Mutating a minibinder against a YfcE family phosphodiesterase

The target is a YfcE family phosphodiesterase, possibly a single domain of it.

Target sequence: MFTILVISDNHGDKAVMEKVLEKESYDYSVHLGDSQMSEAEIKSMFNFYVGGNNDQDFSVEEEVIEFDHLRIAICHGHTVFDRSGGRQLALAQFAQKYRASVVFFGHTHIPAWENYQGLTLINPGSITFPRSFEGKTYCLVEIDDYKIANVIFKNP

Starting binder: QEFDLEAALARLARLRAEAPPGAILVLTRRKDRRDAASDEDEDEDEDEDGWVEFHLVPRPRRRRR

This is the structural model for those sequences.
């Protein structure tokens, strides 16, 4: 079993992310974009990352991470959602493109843990600017036996 | 067709077959990279700034309480 810390949409607040990275226990870390920080800064803080619609000059647009038999595709979402009618369908098409079973995405500022057509869709929410009742959020994704065993949403 | 997805996935599968147990394979899709800083923009066979890159991440980063 291992754990992935997932943070997104901090919109320039580096300090809140540093606090979470220091206090939490995890094996890997992921940032899903709209950092409004330099790519070099984000690369120094996270194992994996993508740029968002408010990140100028980020080079990384999409990434596929394969943990043995588990393939996770990550994106911010801003380039994916405008390609189809529904967000779940767009994310499913994104996952199918890479033959991934799991998608991590951001952009909406709304935490989500959903199953759609056999795919797992996870959004940590925004650690700074929530758009849902849950408030400011991030999540810990627990993986066991190459599957998502749990997603724990937390407030910073 | 600017991105050959089938070729990229085939290469990922070959790398998995050759990788040591526990290795993390990463396929990174970058924005719109031409020949700026690197002249090896045929991406499928490069290890750095390209349209697609692959690498192994052999060890997890761990934080404990």
């Amino acid at each position: 079993m291992f754990t992935i810390l997932v943070i997104s949409d901090n919109h320039g607040d580096k300090a809140v992310m540093e606090k979470v990275l220091e206090k939490e226990s995890y094996d890997y870390s992921v940032h899903l974009g709209d950092s409004q920080m330099s790519e070099a800064e984000i690369k120094s803080m996270f194992n994996f990352y993508v740029g968002g619609n408010n990140d100028q000059d980020f080079s990384v647009e999409e990434e596929v991470i394969e943990f043995d038999h588990l393939r996770i595709a990550i994106c911010h979402g801003h380039t994916v959602f405008d390609r189809s009618g529904g967000r779940q369908l767009a994310l499913a098409q994104f996952a199918q493109k890479y033959r991934a079973s799991v998608v991590f995405f951001g952009h909406t500022h709304i935490p989500a843990w959903e199953n759609y057509q056999g795919l797992t869709l996870i959004n940590p929410g925004s650690i700074t600017f929530p758009r849902s009742f849950e408030g400011k959020t991030y999540c810990l994704v627990e993986i066991d036996d190459y599957k998502i065993a749990n997603v724990i949403f937390k407030n910073p | 067709q600017e991105f050959d997805l089938e070729a990229a996935l085939a290469r990922l599968a070959r790398l998995r077959a050759e990788a040591p147990p526990g290795a993390i394979l990463v396929l990174t899709r970058r924005k719109d990279r031409r020949d700026a800083a690197s002249d090896e923009d045929e991406d499928e066979d490069e290890d750095e700034d390209g349209w697609v890159e692959f690498h192994l991440v052999p060890r997890p980063r761990r934080r404990r309480r």

All structures and effects described here were computed, not measured.

1. The first variant combined L25I, R30P and K31I in the binder's first strand and the following loop. L25 made a backbone hydrogen bond with target E66, R30 hydrogen-bonded to and lay against target S59, and K31 paired backbones with S59 while touching target E61. The variant ranked far lower than the starting design, with no reliable binding pose. Proline lacks a backbone NH and fits strands poorly, making R30P a suspect, though it was not tested alone.

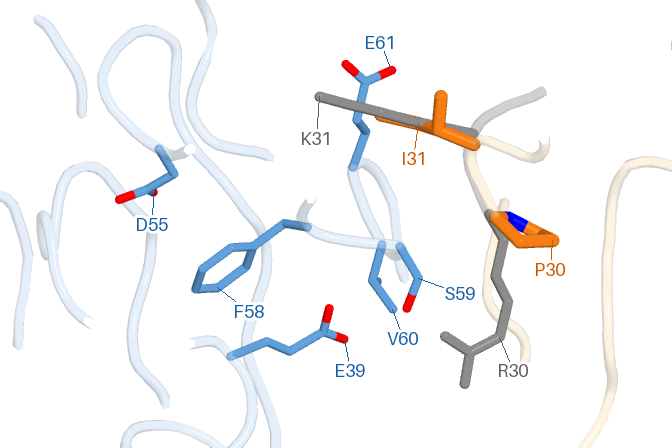
K31I and R30P near target S59, V60 and E61, with old side chains gray, new ones orange and target residues blue. In every panel, a dashed line is a polar contact in that particular model; the text goes by what most predictions agree on, which may be fewer bonds.

2. R61K changed a binder loop residue that only grazed target D27, Y28 and N47. The ranking hardly moved. Lysine found no lasting contact, suggesting that the arginine had contributed little.

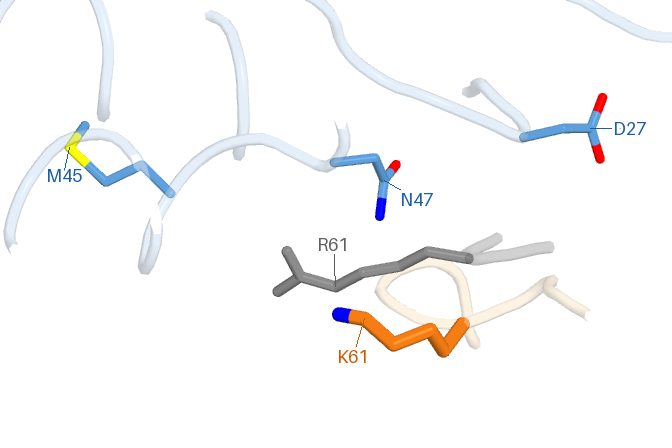
R61K with target D27, M45 and N47.

3. I24V shortened a first-strand residue resting against target Y28 and F67. It was predicted to be tolerated, without earning a place in the running best. Valine reached both rings, and binder R16 gained packing against target E66. Either branched hydrophobic residue apparently suited this aromatic patch.

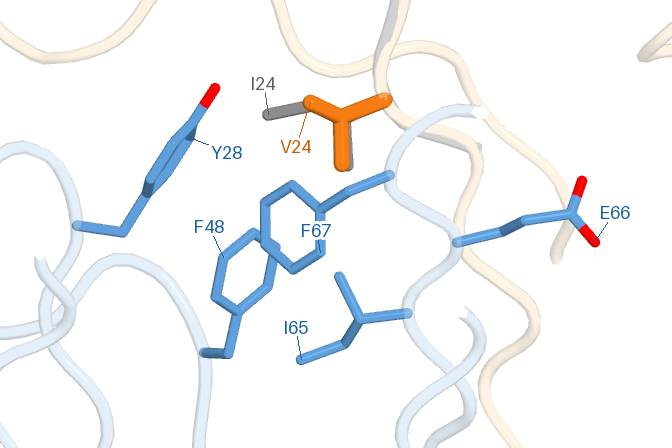
I24V with target Y28, F48 and F67.

4. A36L enlarged a binder loop residue that had no consistent contact with the target. Predicted binding stayed about level. Leucine reached target S59, but a small polar residue probably offered it little hydrophobic surface to bury.

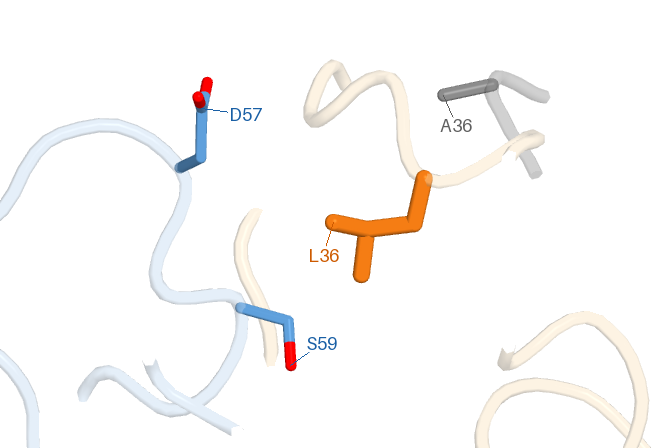
A36L near target D57 and S59, with the old binder superimposed on the new pose.

5. D35P altered the neighboring loop position, which also lacked a stable target contact. This variant ranked alongside the starting design. Proline made no steady contact either, so charge and flexibility here seemed to matter little.

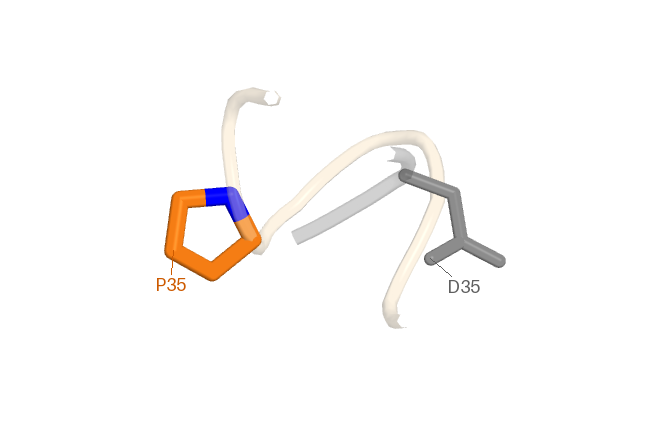
D35P, with the old binder superimposed on the new pose and no target residue close enough to draw.

6. R29N, R30T and R63H replaced three binder arginines. In the first strand, R29 paired backbones with target E61 and E62 and formed a salt bridge to E62, though it sat near the like-charged target K97. R30 bonded to target S59, and loop residue R63 leaned on target Y26. The combination was predicted to be severely damaging, and no trustworthy pose emerged. Removing positive charge beside an acidic stretch of the target may explain it, but the mutations could not be separated.

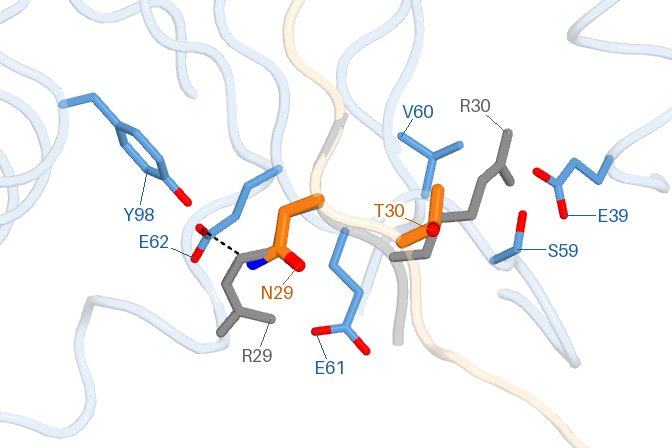
R29N and R30T with target E39, S59, E61 and E62.

7. Next came L12M, V26I and R65Q. Binder helix residue L12 brushed target E66 and R71, strand residue V26 sat against target F48 and E63, and terminal R65 skimmed target S25. The set was predicted to be neutral, so the starting design remained the running best. M12 packed against R71, I26 kept valine's partners, Q65 stayed peripheral, and binder R59 gained a hydrogen bond to target Y28. The extra contacts brought no net benefit.

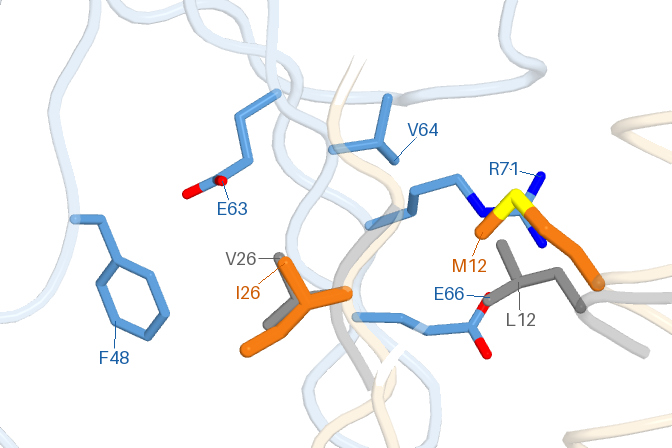
V26I and L12M with target F48, E63, E66 and R71.

8. L25Y put an aromatic ring on the strand residue whose backbone bonded to target E66. This single mutation was predicted to weaken binding sharply, leaving no credible pose. The old contact ran through the backbone and did not explain the loss. Perhaps the larger ring disturbed the binder's own packing and shifted the strand.

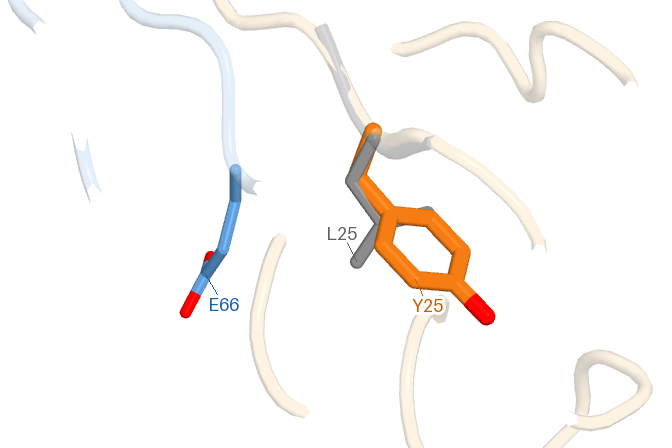
L25Y beside target E66.

9. This variant joined L5P, I24V and R59P. Binder helix residue L5 lay against target K97 and Y98, I24 against target Y28 and F67, and loop residue R59 only just reached Y28. It ranked higher and became the running best, carrying all three mutations forward. P5 touched only K97, V24 kept both rings, P59 had no steady partner, and binder R16 lost its salt bridge to target D68. These contacts did not explain the gain. Since I24V alone had been neutral, one or both prolines may have helped by stiffening the binder.

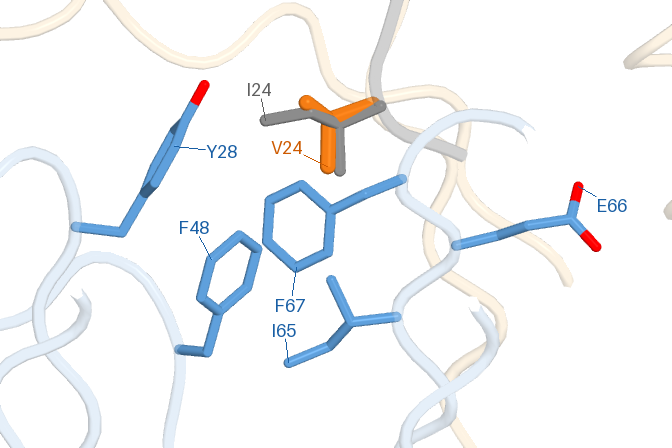
I24V among target Y28, F48 and F67.

10. P5R replaced the new helix proline, which rested on target K97. The variant ranked lower and was dropped. Arginine still touched K97, but unlike leucine or proline it put a positive charge beside that lysine, a plausible source of repulsion.

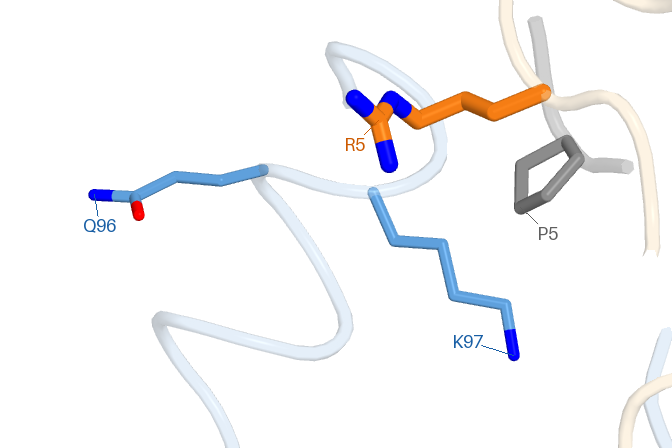
P5R next to target Q96 and K97.

11. R16D, V24S and R63K were made together. Binder helix residue R16 bonded to both the backbone and the carboxylate of target E66 and touched target D68. V24 covered target Y28 and F67, while R63 now merely grazed target D27. Predicted binding weakened drastically, and the binder could not be placed reliably. Aspartate would face two acidic residues, and serine would give up hydrophobic packing, so either could have been responsible.

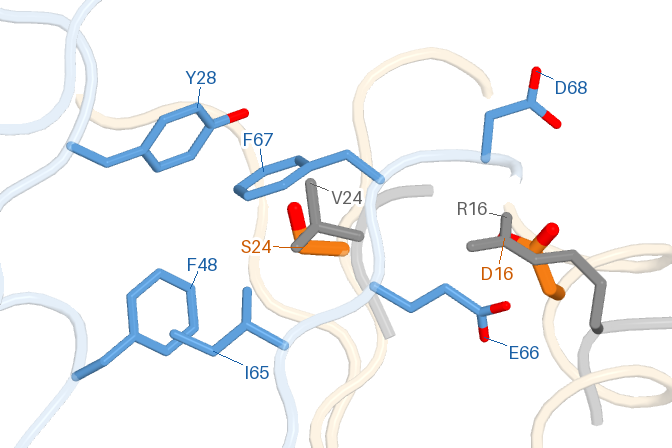
V24S and R16D with target Y28, E66, F67 and D68.

12. L25I was tried alone, at the position that paired backbones with target E66. It was predicted to be tolerated but was not kept. The backbone bond survived, binder L12 gained contact with E66, and binder V24 lost contact with target Y28. Position 25 thus accepted isoleucine where it had not accepted tyrosine, which also pointed toward R30P or K31I as the trouble in variant 1.

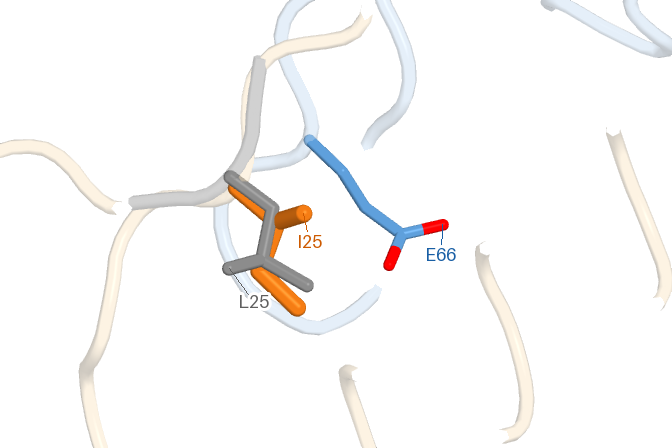
L25I beside target E66.

13. H55R changed a residue in the binder's second strand that had no persistent target contact. The mutation was predicted to strengthen binding and joined the running best. Arginine formed a salt bridge with target E63 and a hydrogen bond to the backbone of target N47. Its length and positive charge probably let it reach partners that histidine could not.

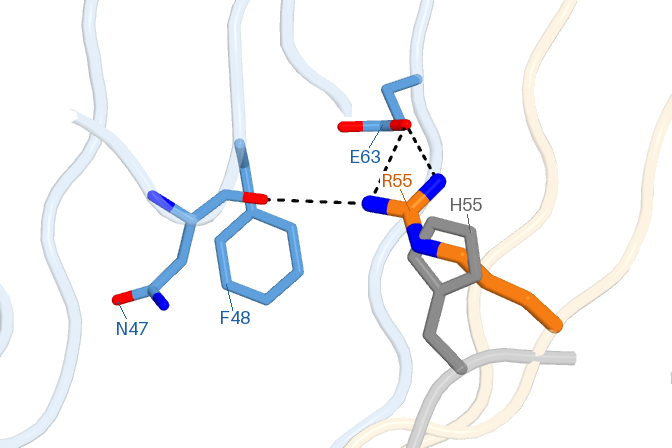
H55R with target N47, F48 and E63.

14. V57L enlarged a second-strand residue that packed against target F48. The ranking was essentially unchanged, and valine stayed. Leucine still met F48, but binder V26 lost its contact with target E63, R55 its bond to target N47, and P60 its contact with target D27. Keeping a hydrophobic group on F48 may have mattered more than those details.

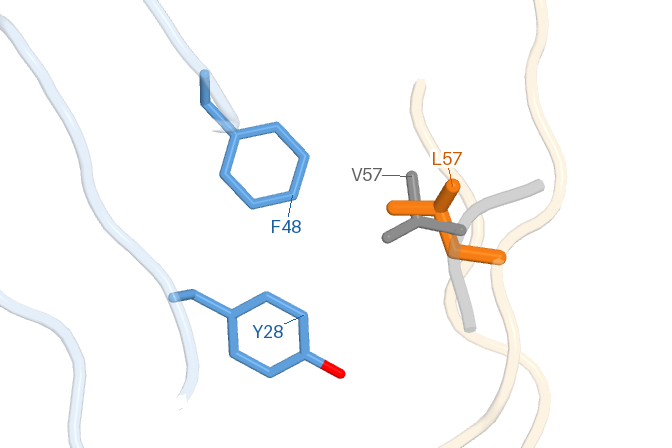
V57L with target Y28 and F48.

15. F3W, E6D and R55I came as a set. Binder loop residue F3 lay on target Y98, helix residue E6 formed a salt bridge with target R99, and R55 engaged target N47 and E63. Together they were predicted to weaken binding. W3 kept the packing and added a hydrogen bond to Y98, D6 kept the salt bridge, and binder P5 reached Y98. However, I55 held no steady contact, and binder K31, V57 and P60 lost contacts with target F58, F48 and D27, respectively. Given variant 13, losing R55 was the likeliest cause.

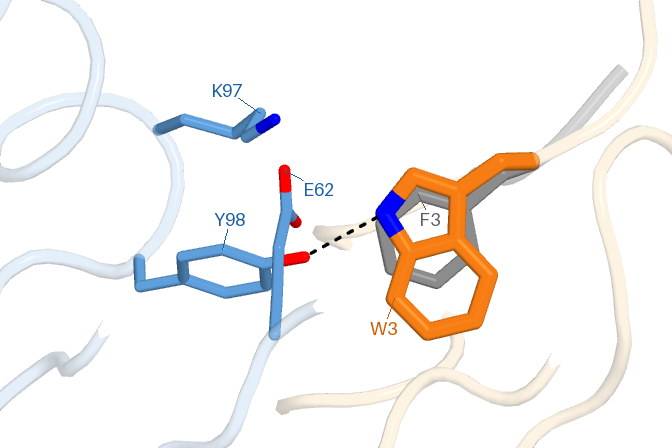
F3W with target E62, K97 and Y98.

16. L12I, V57S and R62K touched the binder's helix, second strand and tail. L12 brushed target E66 and R71, V57 packed on target F48, and R62 by now had no stable partner. This variant ranked far lower. I12 and K62 made only glancing contacts, while S57 left F48 and just skimmed target Y28. Binder R30 also lost its salt bridge to target E39 and its packing on target V60. Since leucine had been tolerated at 57, the small polar serine was a reasonable suspect, though it was not isolated.

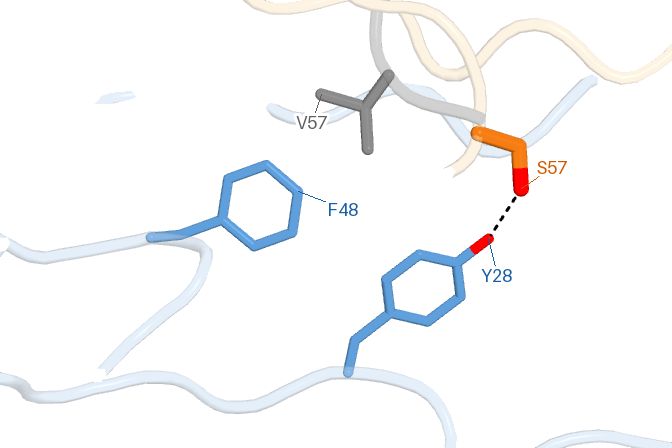
V57S with target Y28 and F48.

The best design overall was variant 13, carrying L5P, I24V, H55R and R59P. It ranked far higher than the start, and its interface was predicted with confidence.

Final binder: QEFDPEAALARLARLRAEAPPGAVLVLTRRKDRRDAASDEDEDEDEDEDGWVEFRLVPPPRRRRR

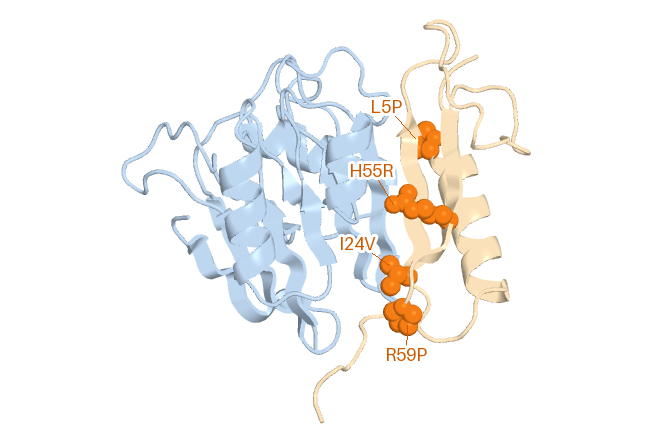
The final complex, with the target pale blue, the binder pale orange and the mutated side chains as orange spheres.

For this target, the predictions favored a binder strand whose residues 25, 27, 29 and 31 paired backbones with the target stretch from S59 to E66. Beside it, they favored aliphatic side chains at binder 24, 26 and 57 against target F67 and F48, and leucine or isoleucine at 25. Arginines at binder 16, 30 and 55 met target E66, E39 and E63, with R55 the only gain traced to a single mutation. Binder F3, P5 and L9 covered target K97 to R99, and acidic E6 paired with R99.

The predictions argued against tyrosine at binder 25 and arginine at 5. With less certainty, because these came in combinations, they also disfavored proline at 30, serine at 24 or 57, and loss of the arginines at 16, 29, 30 or 55. Mutations at binder loop positions 35, 36 and 61 offered little either way.